Scientist: The target is UPF0102 protein ENH93_03745, from Gammaproteobacteria: MKPNDNTRHQSGPQPVAPAKRRATGLAHEVLAAQYLTRQGLHLIESNFNCRVGEIDLIMKDEDTLVFVEVRYRTRADFMDPVTSVDYRKQKKLLRSATTYLKYRGLTDRVPCRIDVLGIRQSGRQGETEFNWIKNAIQQRY

The starting nanobody, numbered sequentially along its chain, is: QVQLQESGGGLVQAGGSLRLSCAASGSIFSKDIWGWYRQAPGKQREFVAISGDTYIRYAGSVKGRFTISRDNAKNTVYLQMNSLEPEDTAVYYCNVLVGNIIYWGQGTQVTVSA

This is the structural model for those sequences.
Amino acid sequence: MKPNDNTRHQSGPQPVAPAKRRATGLAHEVLAAQYLTRQGLHLIESNFNCRVGEIDLIMKDEDTLVFVEVRYRTRADFMDPVTSVDYRKQKKLLRSATTYLKYRGLTDRVPCRIDVLGIRQSGRQGETEFNWIKNAIQQRY
Amino acid sequence: QVQLQESGGGLVQAGGSLRLSCAASGSIFSKDIWGWYRQAPGKQREFVAISGDTYIRYAGSVKGRFTISRDNAKNTVYLQMNSLEPEDTAVYYCNVLVGNIIYWGQGTQVTVSA
């Protein structure tokens, strides 16, 4: 089950402006939480940061802890939001999730997964669409 | 398909109040999640309030001054805005999440003069 690393060059250090924003009132992550809550998940925490990386949203789906990477995409990228998460970012997400489990004393105690949620604006301001890929990033290799 | 229309915006002096309304056409259910957002010129759209089935959430900058409420029989969400400040000046948008799509209104201008 292979991601997209053949065709994707490594991104540089953390971008400052366009892909996602961490400040108070960041609409994309709030919209993501709104969507996932309607789907039955419960928000545990947002914007977890640690030395090895960061996690946009941490949600609960029944007994499963769900780490969510939120991607705002143009129309062309929206069909496969997993492809937009390059291999280096996938590794950082895995390490960040492991770190979170350790900090909360949850290592090997709860089922968990990593999801990717794509967000796209359709037209000017008519609709916001979501593309939710469950269990999109898995450890192996 | 859902269409949303905001109303109730306008010009008001600081310290004043306004009530925004957002009416939806189409099928809306009590479990659908309504929201209010705003965008000042040159700034990004920011969260104001959300009304879900069992919870209500506000941005910190408006908590205690703004109240979201809904009338499911009229397919309408409201935003009562009290103690308005010039920094509340923005275009206010309502939205509603139905399925995997958030539908947005066209926005209504709120201008708070000193």

Colleague: All the structures and binding outcomes here are computed predictions, with no laboratory measurement behind them.

Scientist: What does N100F, in CDR3, do?

Colleague: Predicted affinity falls. The binder's Asn100 rests against target Tyr35 and makes a backbone hydrogen bond with target Phe130. With phenylalanine there is no reliable binding pose, so it is only a guess that the bulky ring disturbs this pairing. Asn100 stays.

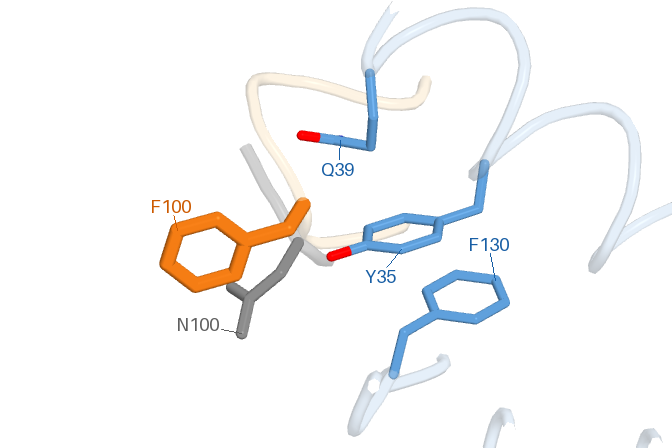
N100F is overlaid on the earlier pose, with the old side chain gray, the new one orange, and target Tyr35, Gln39 and Phe130 blue. Each close-up shows one of several predicted models, with close polar atoms joined by dashes; some don't hold up in repeat predictions, and the text doesn't count them.

Scientist: How about I102L, in the same loop?

Colleague: Computed binding is about level. Leucine keeps isoleucine's contacts with target Leu31 and Phe130 and its backbone hydrogen bond to Thr128. It also leans on Thr128, and binder Ile101 reaches target Glu129, with no evident benefit. The starting design remains the current lead.

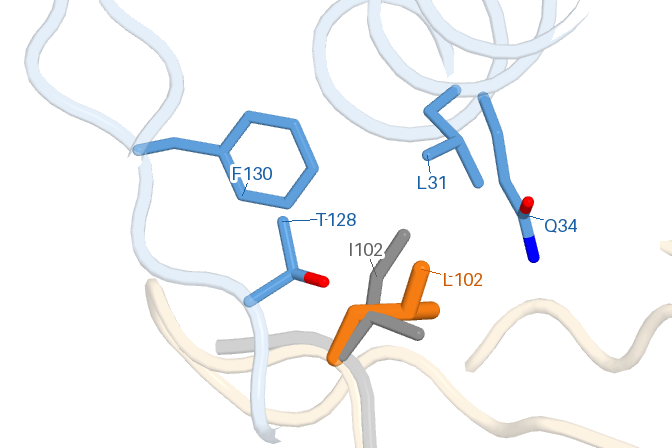
I102L is shown near target Leu31, Gln34, Thr128 and Phe130, with the old binder overlaid on the new pose.

Scientist: And I102M?

Colleague: Predicted affinity rises, making this candidate the current lead. Methionine preserves isoleucine's contacts and also lies against target Thr128 and Gln34, while binder Asn100 gains a hydrogen bond to target Tyr35. Leucine does not reach Gln34, so a longer, more flexible hydrophobic chain may fit this patch better.

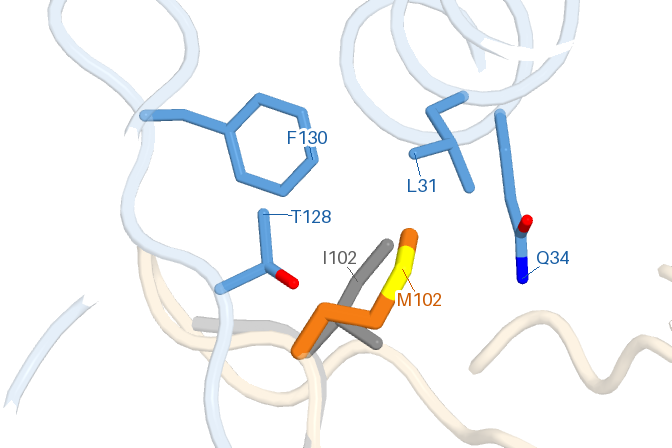
I102M is shown with target Leu31, Gln34, Thr128 and Phe130.

Scientist: What happens with I33W, in CDR1?

Colleague: Computed binding goes up, and Trp33 is carried forward with Met102. Isoleucine touches Gln34, Thr37 and Arg38 on a target helix, and its backbone hydrogen bonds to Gln34. Tryptophan keeps only Thr37 and Arg38, but its broad ring plausibly covers them better, as aromatic faces often suit arginine.

The pose also shifts. Binder Gln44 meets target Arg22 and Gly25, and binder Arg45 pairs backbones with Gly25. Hydrogen bonds from binder Asn95, Asn100 and Trp104 to target Gln34, Tyr35 and Gly126, respectively, are lost. The gain may therefore involve the whole fit.

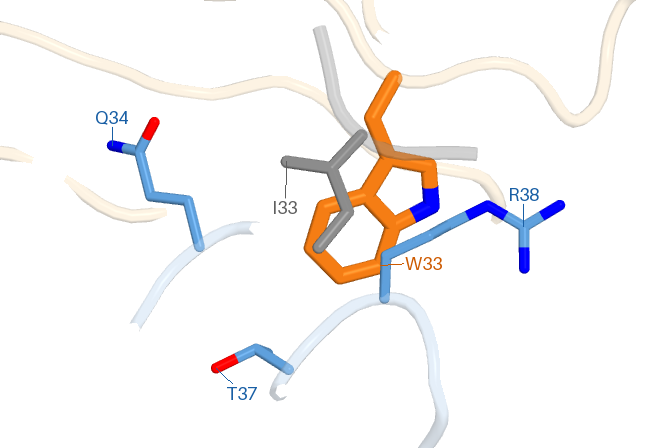
I33W appears beside target Gln34, Thr37 and Arg38.

Scientist: What about F29S+K31D, both in CDR1?

Colleague: Predicted affinity rises, and both mutations join the current lead. Binder position 29 has no lasting target contact before or after, and position 31 keeps its backbone hydrogen bond to target Arg38. Binder Gln44 loses target Arg22. Exchanging a positive charge for a negative one near arginine could help, but neither mutation is tested alone, so neither can take the credit.

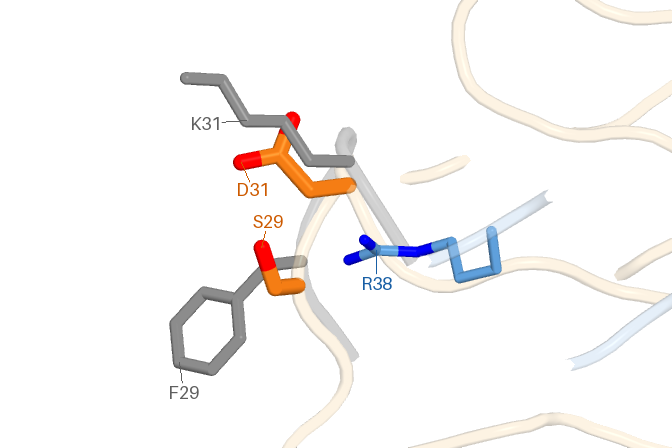
F29S+K31D is shown with target Arg38.

Scientist: How does W33Y fare?

Colleague: Computed binding goes down, so Trp33 stays. Tyrosine still meets target Thr37 and Arg38. Nearby, binder Phe47 moves from target Gln34 to Val30, while binder Asn95 and Met102 pick up Gln34. The smaller ring may fill the space less well.

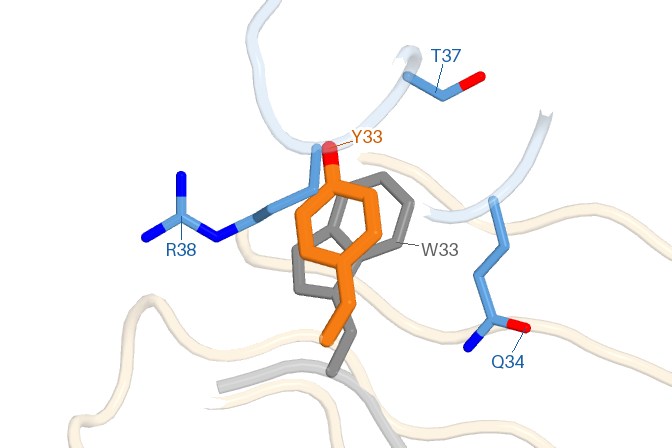
W33Y is drawn with target Gln34, Thr37 and Arg38.

Scientist: What does I50Y do in CDR2?

Colleague: Predicted affinity is essentially unchanged, and Ile50 is retained. Either side chain rests on target Gln34. The pose shifts, with binder Asn95 and Met102 gaining Gln34, binder Phe47 trading it for target Val30, and binder Arg45 losing target Gly25. These changes may offset one another.

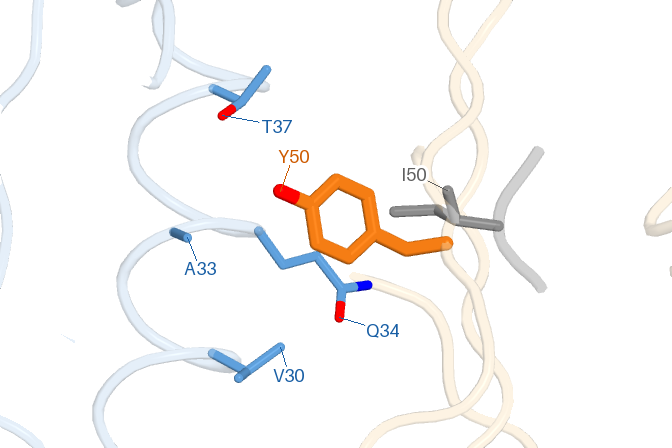
I50Y is shown among target Val30, Ala33, Gln34 and Thr37.

Scientist: And I50V+V98K, spanning CDR2 and CDR3?

Colleague: Computed binding holds about steady, so neither is adopted. The pose moves and the shorter Val50 only grazes target Gln34, while binder position 98 makes no consistent target contact as valine or lysine. Close packing at position 50 may matter little.

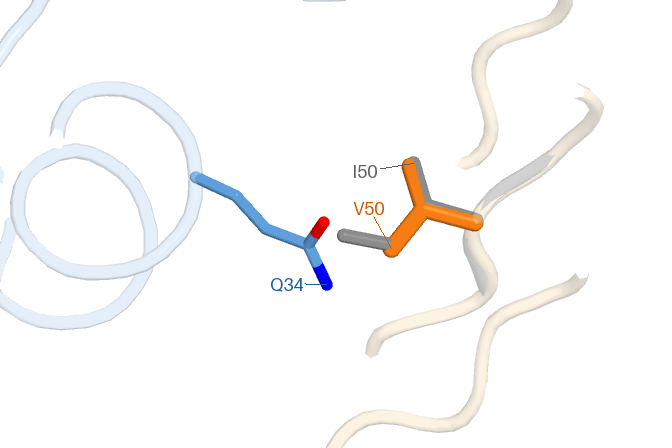
I50V is shown beside target Gln34, with the old binder overlaid on the new pose.

Scientist: What comes of Y103A, in CDR3?

Colleague: Predicted affinity falls. The binder's tyrosine lies against target Glu127, whereas alanine scarcely reaches that residue or neighboring Gly126. Binder Trp104 regains its backbone hydrogen bond with Gly126, but that apparently cannot replace the ring's packing. Tyr103 stays.

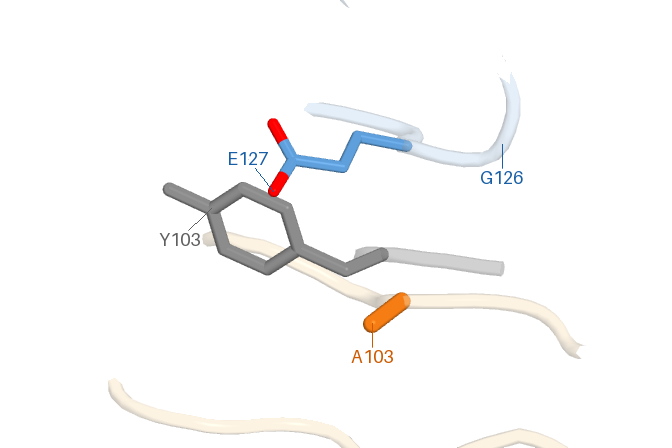
Y103A appears with target Gly126 and Glu127.

Scientist: What about W33I, restoring the original residue?

Colleague: Computed binding goes down sharply. Isoleucine regains its packing and backbone hydrogen bond with target Gln34 and keeps Arg38, but loses Thr37. Hydrogen bonds from binder Arg45 to target Gly25 and from the binder's Asn100 side chain to target Phe130 disappear. Gains elsewhere, including a salt bridge from binder Asp32 to target Arg38, do not compensate. Trp33 is kept, and seems to support a better overall fit.

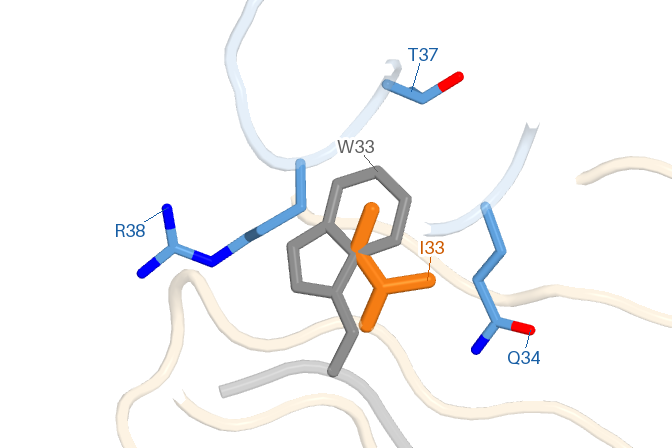
W33I is shown against target Gln34, Thr37 and Arg38.

Scientist: How does I50V+D53E, within CDR2, compare?

Colleague: Predicted affinity stays much the same. Here Val50 still contacts target Gln34, and neither acid at binder position 53 steadily engages the target. Binder Asp31 gains a salt bridge with target Arg38, while binder Arg45 and Trp104 lose contacts on the target loop at Gly25 and Leu26. The current lead stands.

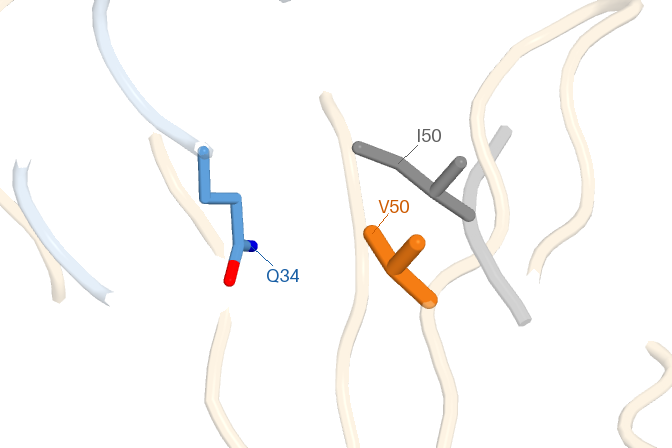
I50V is drawn next to target Gln34.

Scientist: And Y103D?

Colleague: Computed binding goes down. A ring that rests on target Glu127 gives way to a negative charge close to that glutamate. Repulsion is plausible, though alanine's result suggests that losing the ring is costly in itself. The current lead keeps tyrosine.

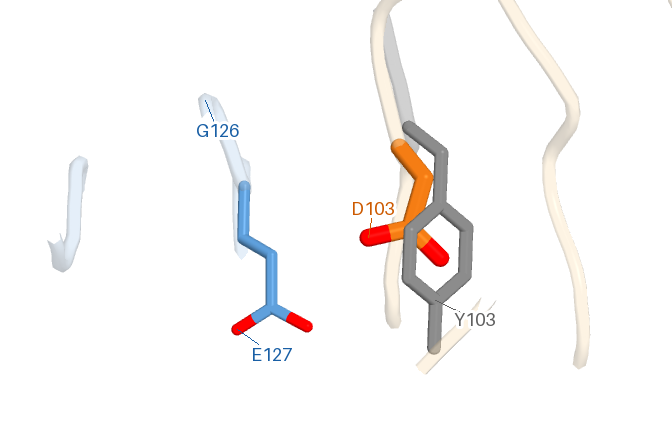
Y103D is shown near target Gly126 and Glu127.

Scientist: What does D32E+I50L do across CDR1 and CDR2?

Colleague: There is little change in predicted affinity, and neither mutation is kept. Binder Asp32 has no stable target contact in the current lead, and the longer glutamate merely brushes target Arg38. Leu50 sits on target Gln34 as isoleucine does, consistent with a conservative exchange.

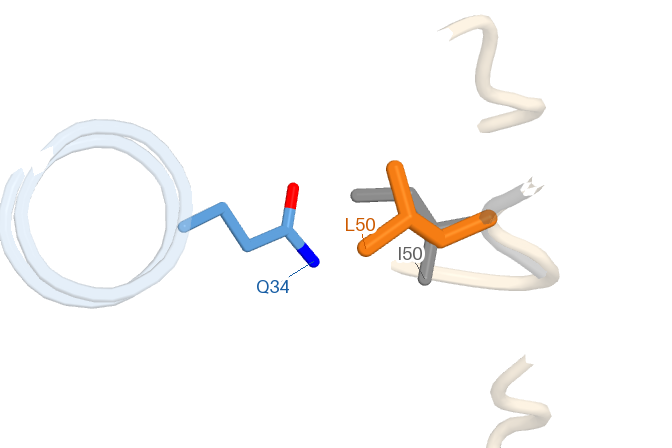
I50L appears beside target Gln34.

Scientist: How about Y55L+L97E, in CDR2 and CDR3?

Colleague: Predicted affinity falls steeply, and the candidate is dropped. In the current lead, Tyr55 touches target Thr37, and Leu97 nestles among target Tyr35, Arg38 and Phe130. The candidate has no dependable pose. Burying a charge beside aromatic rings could be costly, as could removing the Tyr55 ring, but the effects cannot be separated.

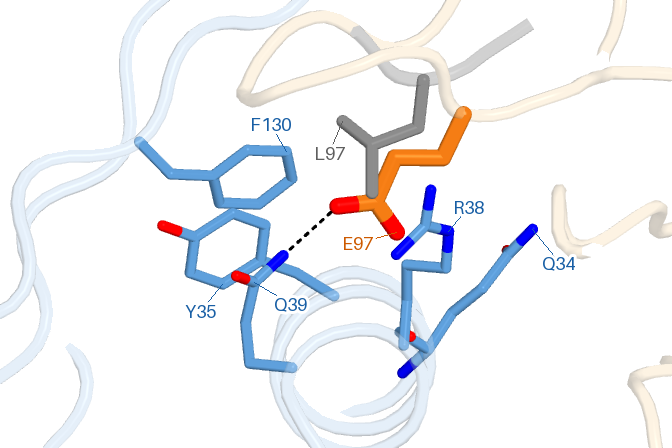
L97E is shown with target Gln34, Tyr35, Arg38, Gln39 and Phe130.

Scientist: What happens with L97F?

Colleague: Computed binding goes down by a large margin, so Leu97 stays. Phenylalanine keeps target Tyr35, Arg38 and Phe130 and adds Gln34. Target Arg38 loses its hydrogen bond to the backbone of binder Asp31 and engages binder Asp32 and Gly99 instead. The contacts do not readily explain such a loss, though the rigid ring may crowd the site.

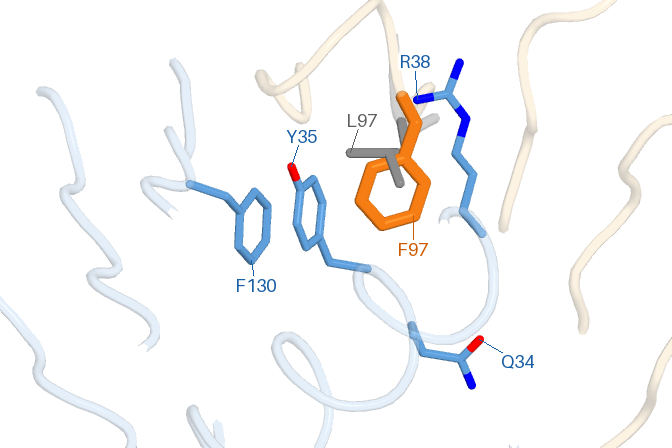
L97F is drawn among target Gln34, Tyr35, Arg38 and Phe130.

Scientist: And W33L?

Colleague: Predicted affinity falls, and Trp33 remains. Leucine touches target Gln34 and Arg38 but misses Thr37. As with isoleucine, binder Asp32 gains its salt bridge while the same hydrogen bonds to target Gly25 and Phe130 vanish. Hydrophobicity alone appears insufficient here.

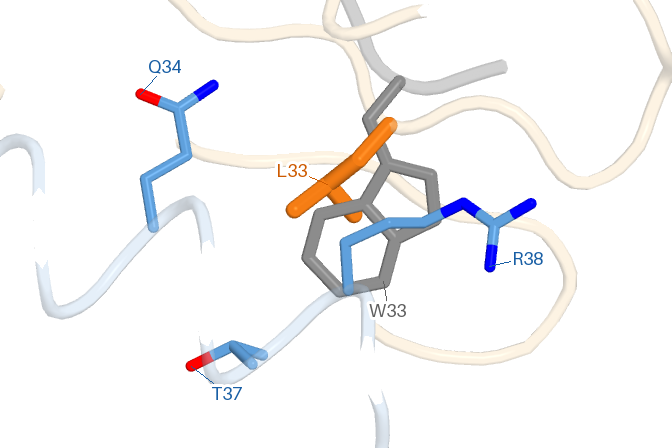
W33L is shown beside target Gln34, Thr37 and Arg38.

Scientist: Which design comes out best overall?

Colleague: The one carrying F29S+K31D+I33W+I102M. Its predicted affinity is far above the starting design's, and its interface is modelled with confidence. Its sequence is: QVQLQESGGGLVQAGGSLRLSCAASGSISSDDWWGWYRQAPGKQREFVAISGDTYIRYAGSVKGRFTISRDNAKNTVYLQMNSLEPEDTAVYYCNVLVGNIMYWGQGTQVTVSA

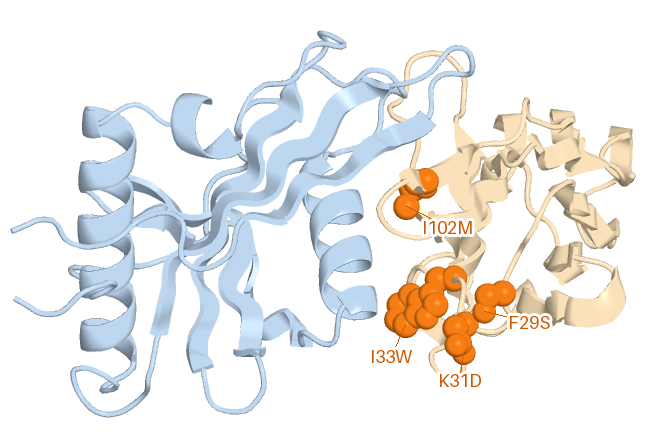
The whole final complex has the target in pale blue, the binder in pale orange, and side chains that differ from the start as orange spheres.

Scientist: So what does this target want from a binder?

Colleague: The predictions favor well-fitted packing along the target's helical surface from Leu31 to Arg38, with CDR3 backbone pairing to the target strand at Thr128 and Phe130. On the binder, that means a broad tryptophan at 33, leucine at 97, flexible methionine at 102 and a tyrosine ring at 103, with Asn100 retained. Ser29 and Asp31 are favored as a pair. Framework Tyr37, Arg45, Phe47 and Trp104 also contact the target, though substitutions there are untested, and position 50 tolerates several hydrophobic or aromatic side chains.

The predictions disfavor smaller residues at binder position 33, phenylalanine at 97 or 100, alanine or aspartate at 103, and the combination Y55L+L97E. Side-chain shape appears to matter more than simply adding contacts or a salt bridge to target Arg38.